The target is a TfoX N-terminal domain-containing protein.

Target sequence: MDLDGGPAVGHDAAMEKRESSAAAVAAFEDLGTDLLDAGVVTGQMFGARSLLLDKKAIACLNGDTVAFKLGRDNPGHERALALPGAVLFDPSGMGRPFKDWVEVPLAAAGEWPALADAALANARQ

Starting minibinder sequence: SEELREIAELAKKVEDPEIKKAFMAYLEYRAFKTADEFAQKVDSILEKQGREKDTLERKVAWAIYFYIVNNRN

Modelled complex:
């Protein structure tokens, strides 16, 4: 990504792929609504929609994927990595993924509610 | 460390002075005790400015965040 002079509108198709689709936003917001009674609030993490517990992010929406903080030793982590398209979260692109977090794409959004529950359980441990 | 040197090289390219200052406060002075304290500072600046996210700023913010997590916990 070329960072000079700010983003050109529609110049690079990859920038459009980084924006969250309406479907991804709606599914992510449903996660927040479902967990509101558990003390989870929606918020931001470096400008991205996030689920927060005690001001700490447990999930972040990036484009059409959600990164869930599952904890590398928890069963939910292993199950999440087995999903199609799931990868460890490496947002800086420096090849140093944070092993506690798993990105899961919108194509597997049927799994997002269970993964959000797992992320909440990990945060409470 | 080499990781911090790599992060600092990217941070030098950040143009927004408030964001860059927050990054350098950690990189030079270890200003934040926790990764979440750093994140809250960066996000407060972004919210106040009301501007669109910048890919470089995001990359550097996450790199610093994970560095703090991996080297203080």
């Amino acid at each position: 990504m070329d960072l000079d002079g700010g983003p050109a509108v529609g110049h690079d198709a990859a920038m459009e792929k980084r924006e969250s689709s309406a479907a991804a936003v709606a599914a992510f917001e449903d996660l927040g609504t479902d967990l509101l009674d558990a003390g989870v609030v929606t918020g931001q993490m470096f400008g991205a929609r996030s689920l927060l517990l005690d001001k700490k992010a447990i999930a972040c929406l990036n484009g059409d994927t959600v990164a869930f903080k599952l904890g590398r030793d928890n069963p939910g982590h292993e199950r999440a990595l087995a999903l199609p398209g799931a990868v460890l979260f490496d947002p800086s692109g420096m090849g140093r993924p944070f092993k506690d977090w798993v990105e899961v794409p919108l194509a597997a959004a049927g799994e997002w509610p269970a993964l959000a529950d797992a992320a909440l359980a990990n945060a409470r441990q | 460390s080499e990781e911090l040197r790599e992060i600092a090289e990217l941070a030098k390219k950040v143009e927004d002075p408030e964001i860059k200052k927050a990054f350098m406060a950690y990189l030079e002075y270890r200003a934040f005790k926790t990764a979440d304290e750093f994140a809250q500072k960066v996000d407060s600046i972004l919210e106040k400015q009301g501007r669109e996210k910048d890919t470089l700023e995001r990359k550097v913010a996450w790199a610093i965040y994970f560095y703090i997590v991996n080297n203080r916990n």

Every structure and every effect on binding described here is computed, not measured.

What happens when the binder takes the swap p.Asp36Gln in helix 3?

Prediction: The mutant is far less likely to bind, by the model. Asp36 rests against target Lys56, whereas the glutamine version cannot be placed reliably on the target. Losing a negative charge beside a lysine may be the cause. The starting design remains the incumbent, the best so far.

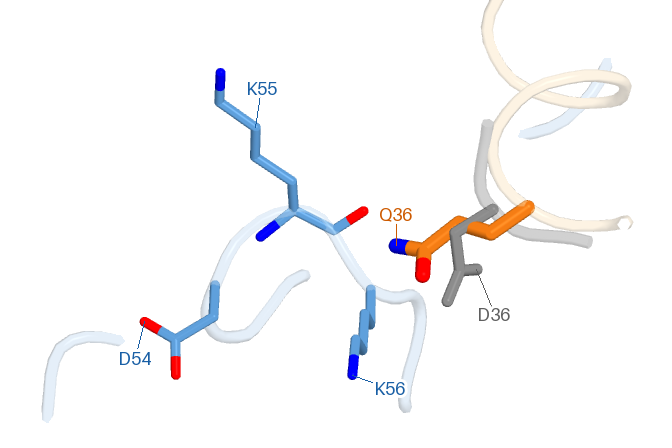
The swap p.Asp36Gln is laid onto the earlier pose, with the old side chain gray, the new one orange, and target Asp54, Lys55 and Lys56 blue. Only one of the repeated predictions is pictured each time, with dashes for its possible hydrogen bonds; some don't hold up in repeat predictions, and the text doesn't count them.

What does p.Lys59Gly do in helix 4?

Prediction: It is predicted to diminish binding sharply and is dropped. Lys59 lies against target Ser92; with glycine, no dependable arrangement emerges. Glycine removes the side chain and may also loosen the helix.

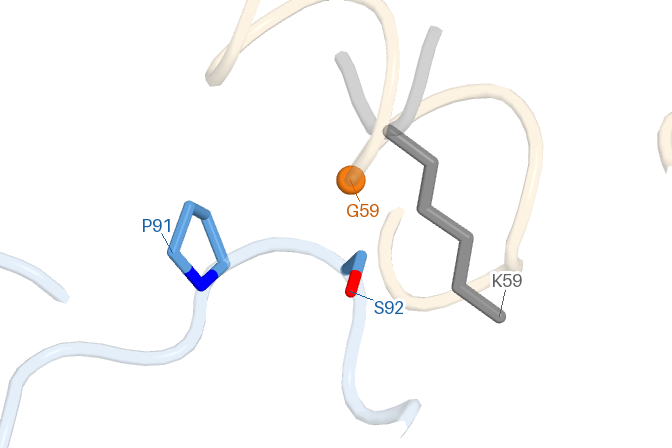
The swap p.Lys59Gly appears beside target Pro91 and Ser92.

How does p.Trp62Ile fare, one turn further along?

Prediction: Predicted affinity decreases steeply, so tryptophan stays. Its rings touch target Met45, Phe46, Cys60, Phe89 and Pro91. The mutant's placement is uncertain, but isoleucine is probably too small to cover this hydrophobic patch.

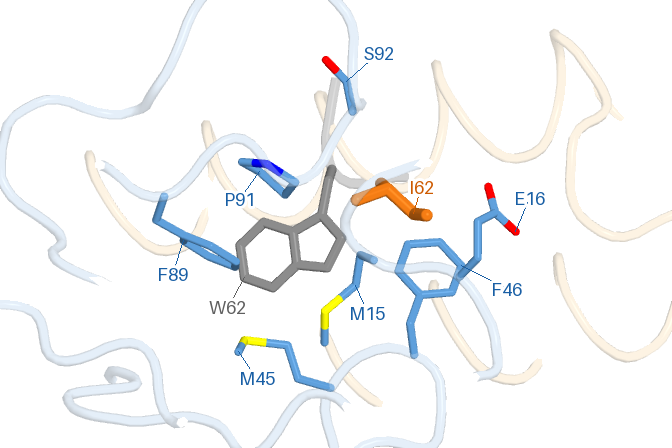
Target Met45, Phe46, Phe89 and Pro91 surround p.Trp62Ile.

What follows from p.Asp43Phe in helix 3?

Prediction: This mutant comes out far behind in the prediction and is discarded. Asp43 sits against target Met45 and Phe46 and hydrogen-bonds to the backbone of Phe46 and Gly47. A phenyl ring cannot make those bonds, which may explain why the mutant finds no convincing position.

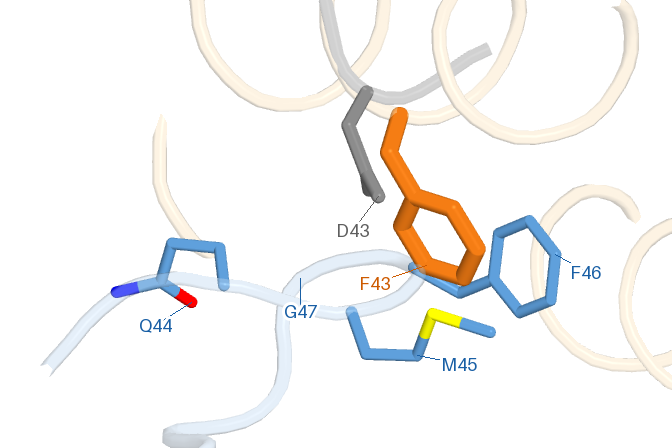
The swap p.Asp43Phe is overlaid on the earlier pose near target Met45, Phe46 and Gly47.

What about p.Lys53Pro, in the loop before helix 4?

Prediction: The swap is predicted to stabilize the complex and joins the incumbent. Lys53 only grazes target Gly47, while Pro53 settles against target Phe46. Proline's ring offers the aromatic side chain a nonpolar surface and may also stiffen the loop.

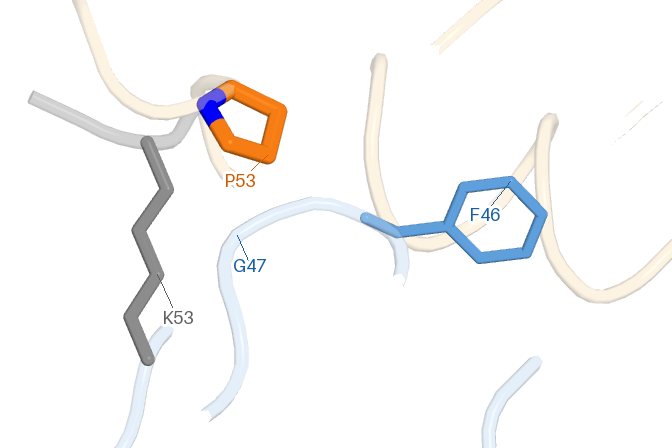
The swap p.Lys53Pro is shown with target Phe46 and Gly47.

How does the complex respond to p.Phe38Ile in helix 3?

Prediction: Predicted affinity decreases, and Phe38 is retained. Phenylalanine leans on target Phe46, which isoleucine scarcely reaches. Binder Ala39 gains contact with target Met45, apparently too little to replace the meeting of aromatic rings.

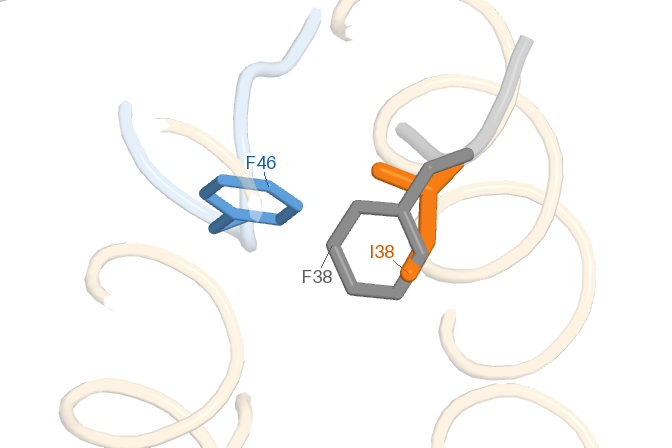
Target Phe46 is drawn beside p.Phe38Ile.

What comes of p.Thr55Pro, early in helix 4?

Prediction: It is predicted to boost binding and is carried forward. The incumbent's Thr55 merely brushes target Met15, whereas proline fits against it. Binder Leu10 and Lys59 also meet target Met94, and Lys59 hydrogen-bonds to the backbone of target Ser92. Proline often suits the start of a helix, and the benefit may lie in this wider adjustment.

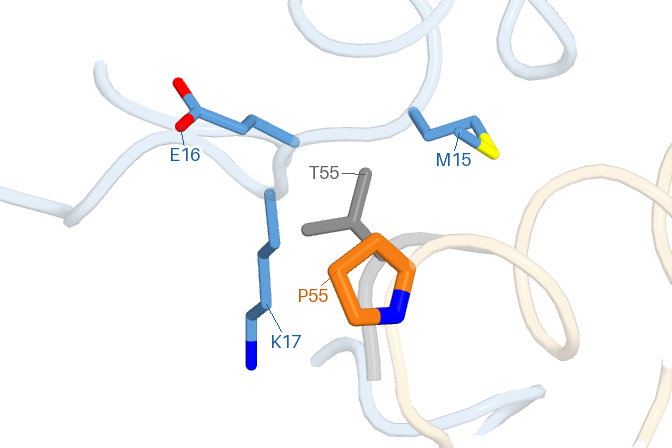
The swap p.Thr55Pro appears with target Met15, Glu16 and Lys17.

Where does p.Phe66Gly, later in helix 4, leave the design?

Prediction: The mutant comes out ahead in the prediction and becomes the incumbent. Phe66 contacts target Arg96, Pro97 and Phe98, while glycine only skims Phe98. However, binder Tyr65 now meets target Trp101, and binder Asn70 hydrogen-bonds to the backbone of target Pro97 and Lys99. Removing the bulky ring plausibly lets the helix end approach more closely.

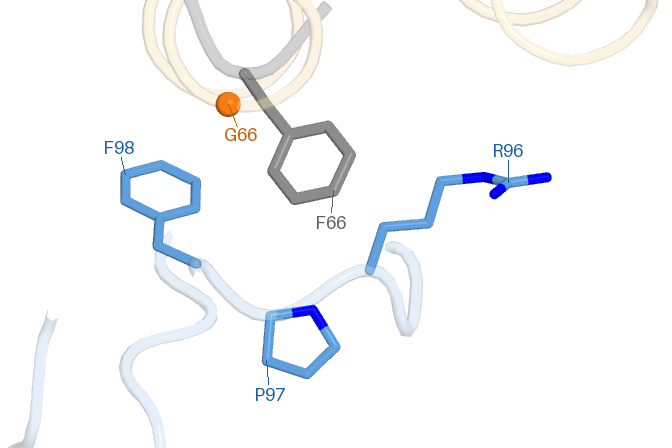
Target Arg96, Pro97 and Phe98 are shown around p.Phe66Gly.

What if p.Pro55Arg and p.Val69Ala arrive together, at opposite ends of helix 4?

Prediction: Predicted affinity increases, and both swaps are kept. Arg55 preserves the contact with target Met15 and adds salt bridges to target Asp12 and Glu16. Val69 hardly reaches target Arg72 and Asp100, whereas the backbones of Ala69 and binder Asn70 now hydrogen-bond to that arginine. Binder Glu6 also gains contact with target Met94. This comparison cannot divide the credit between the swaps.

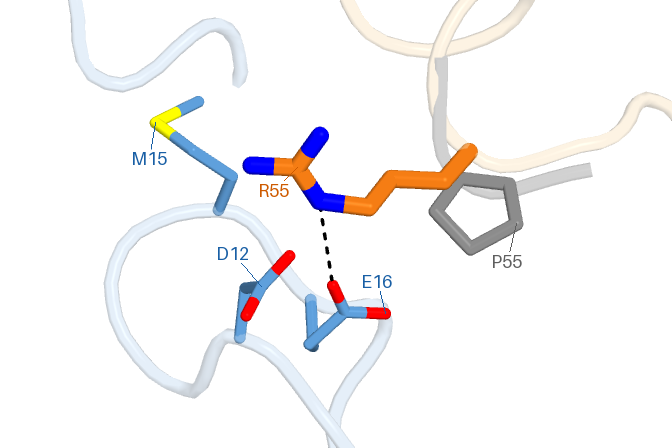
The swap p.Pro55Arg is drawn with target Asp12, Met15 and Glu16.

What is the effect of p.Glu3Gln in helix 1?

Prediction: Predicted affinity holds about steady, and the incumbent stays. Glutamine still lies against target Arg96, but the salt bridges from binder Glu3 and Glu6 to that residue disappear. These charge pairs seem to contribute little.

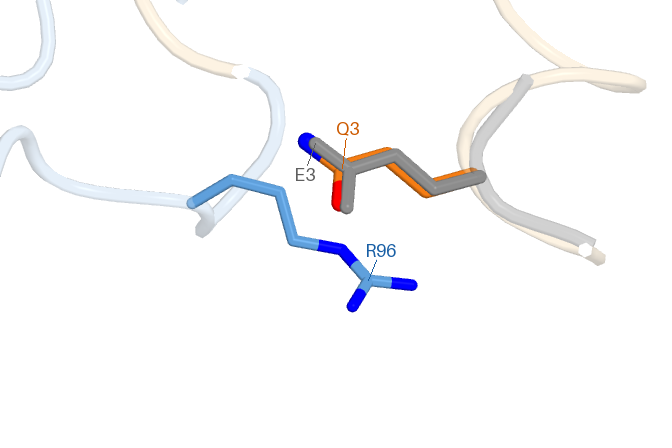
Target Arg96 appears next to p.Glu3Gln.

How do p.Glu3Ile and p.Arg55Pro perform as a pair?

Prediction: They come out about level in the prediction and are not adopted. Ile3 touches target Arg96 without a salt bridge, and binder Ile7 gains contact with target Met94. Pro55 gives up the bridges to target Asp12 and Glu16, only brushing Asp12 and Met15. This hints that Ala69 matters in the earlier paired gain, though it is never tested alone.

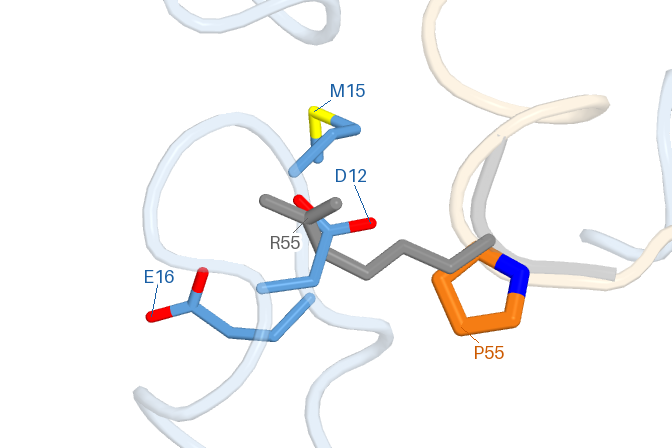
The swap p.Arg55Pro is shown near target Asp12, Met15 and Glu16.

What do the charge-preserving swaps p.Asp36Glu and p.Lys59Arg bring?

Prediction: The mutant is about as likely to bind, by the model, so neither is kept. Like Asp36, Glu36 touches target Lys56 and pairs with target Lys69. Arg59 keeps the hydrogen bond to target Ser92, resting there instead of on Met15 and Met94. Binder Tyr65 gains a hydrogen bond to target Trp101, while binder Gln40 loses its hold on target Lys55. Retaining the charges may be why both positions tolerate the change.

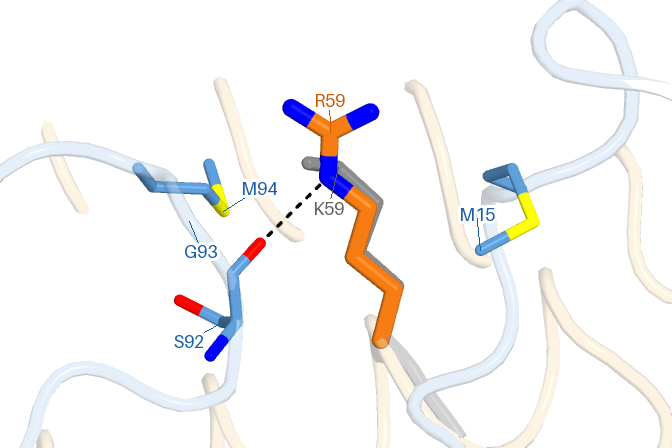
Target Met15, Ser92 and Met94 are drawn around p.Lys59Arg.

What happens with p.Arg55Ser alone?

Prediction: Modelled binding is essentially unchanged, and Arg55 stays. Serine makes no salt bridges to target Asp12 or Glu16 and only grazes Met15, suggesting that arginine's contacts are dispensable. Exposed charge pairs often yield little because water competes for them.

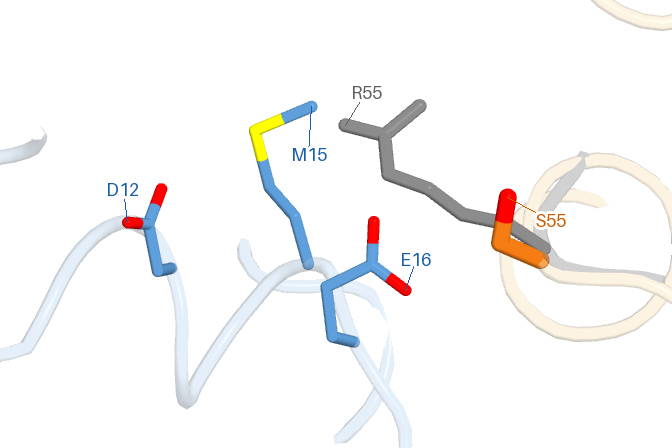
The swap p.Arg55Ser appears beside target Asp12, Met15 and Glu16.

How does helix 4 take p.Arg55His together with p.Ala61Tyr?

Prediction: The pair is predicted to destabilize the complex and is set aside. His55 keeps only the contact with target Met15. Ala61 touches target Phe46, and tyrosine extends to Met45 as well. Phe46 gains binder Leu46 and Glu57 as neighbours but loses Phe38, Ala39 and Asp43. Since position 55 tolerates other changes, crowding by tyrosine is the likelier cause, although neither swap is isolated.

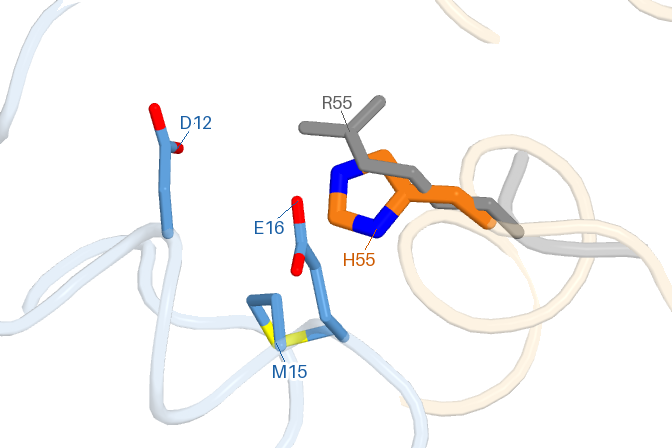
Target Asp12, Met15 and Glu16 accompany p.Arg55His.

What does another positive side chain do, in p.Arg55Lys?

Prediction: The mutant roughly ties in the prediction, leaving the incumbent in place. Lysine keeps the salt bridge to target Glu16 but loses Asp12 and Met15, again suggesting a permissive position.

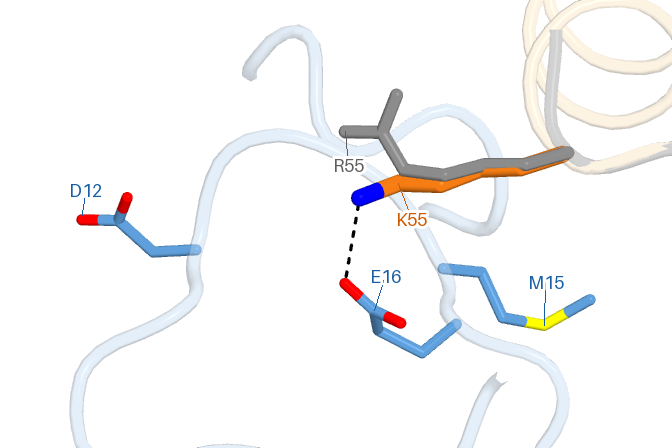
The swap p.Arg55Lys is drawn near target Asp12, Met15 and Glu16.

And a neutral amide, in p.Arg55Asn?

Prediction: Predicted affinity stays much the same, so arginine remains. Asparagine rests against target Glu16 without any of arginine's salt bridges. A positive charge appears optional here.

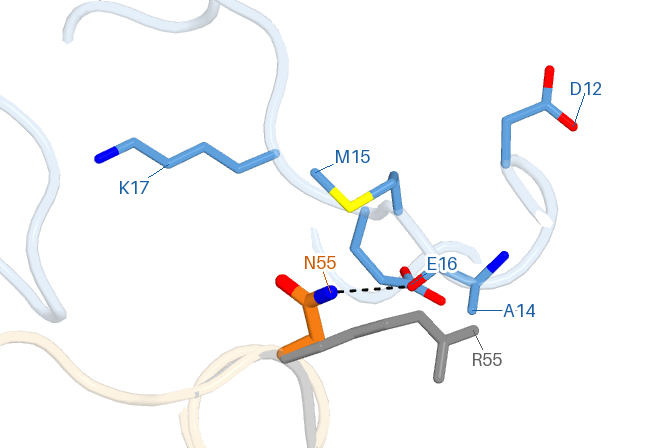
Target Asp12, Met15, Glu16 and Lys17 are shown with p.Arg55Asn.

What results from shortening a loop side chain with p.Glu52Asp?

Prediction: The swap is predicted to leave binding about where it is and is not retained. Glu52 forms a salt bridge with target Lys17, whereas aspartate only skims target Gln44 and Gly47. That bridge, too, seems expendable.

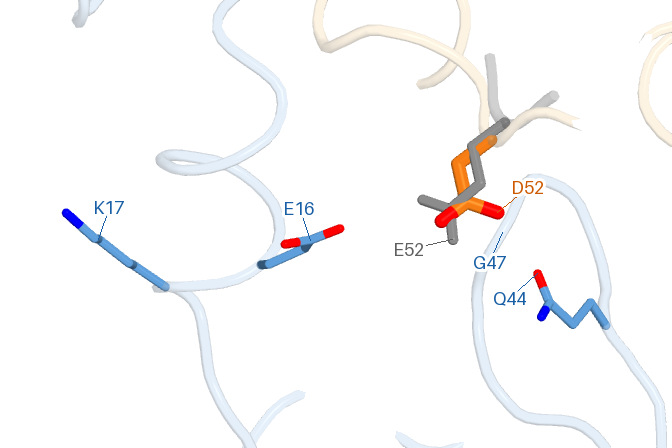
The swap p.Glu52Asp appears with target Lys17, Gln44 and Gly47.

What do the loop swaps p.Glu52Lys and p.Arg72Met do together?

Prediction: The complex is predicted to be about as stable, and the incumbent stands. Lys52 loses the bridge to target Lys17 and just brushes Gln44 and Gly47. Binder Arg72 pairs with target Asp100 but also sits near the target's own Arg72; methionine makes no lasting contact. Binder Asn70 loses its backbone bond to target Arg72. Relief from charge repulsion may offset the lost attractions.

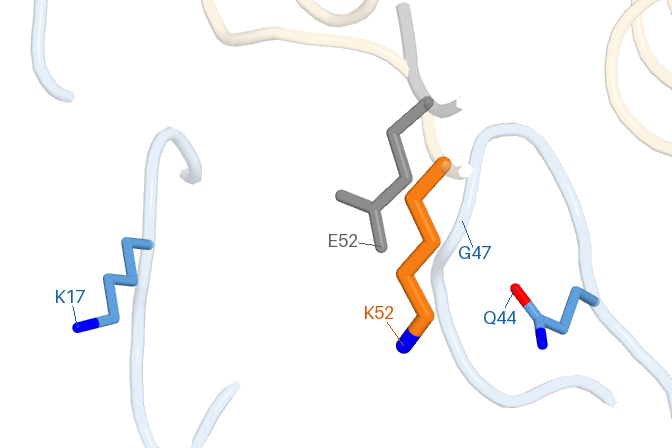
Target Lys17, Gln44 and Gly47 are drawn beside p.Glu52Lys.

How does p.Lys59Arg behave by itself?

Prediction: Expected affinity is about the same, so lysine stays. Arginine again trades contact with target Met15 and Met94 for contact with Ser92, keeping the hydrogen bond to its backbone. Either long, positive side chain seems to serve where glycine does not.

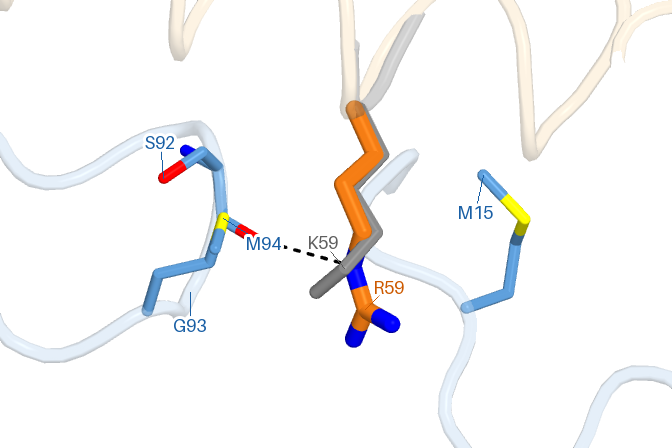
The swap p.Lys59Arg is shown with target Met15, Ser92 and Met94.

The best design overall carries p.Lys53Pro, p.Thr55Arg, p.Phe66Gly and p.Val69Ala. It comes out far ahead of the start in the prediction, with a confidently modelled interface.

Final sequence: SEELREIAELAKKVEDPEIKKAFMAYLEYRAFKTADEFAQKVDSILEKQGREPDRLERKVAWAIYGYIANNRN

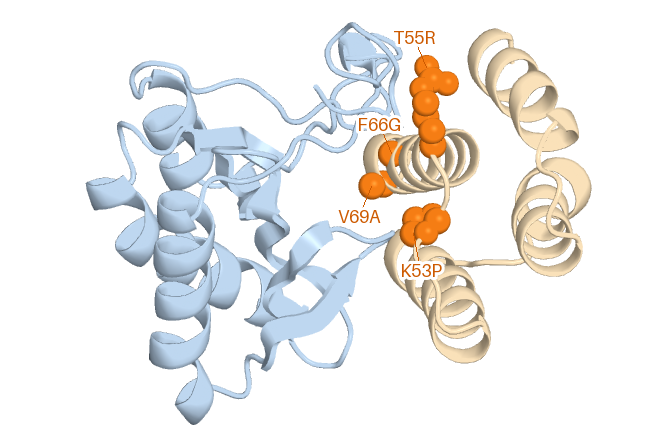
The whole final complex shows the target in pale blue and the binder in pale orange, with side chains that differ from the start as orange spheres.

What, then, does this target want from a binder? The predictions favor a hydrophobic cradle around target Met45 and Phe46, with large aromatics at binder positions 38 and 62, proline at 53, and probably a small residue at 61. Around it, they favor aspartate at 43 to bond with the target backbone, an acid at 36 facing target Lys56 and Lys69, and lysine or arginine at 59 to reach target Ser92. Glycine at 66, and perhaps alanine at 69, appears to let the end of helix 4 make hydrogen bonds involving the backbone.

The predictions argue against shrinking the aromatics at 38 and 62, replacing the acids at 36 and 43 with neutral residues, stripping the side chain from 59, or placing a bulky ring at 66 and possibly 61. Salt bridges from binder positions 3, 52 and 55 look attractive, yet each can be lost with little change in predicted affinity.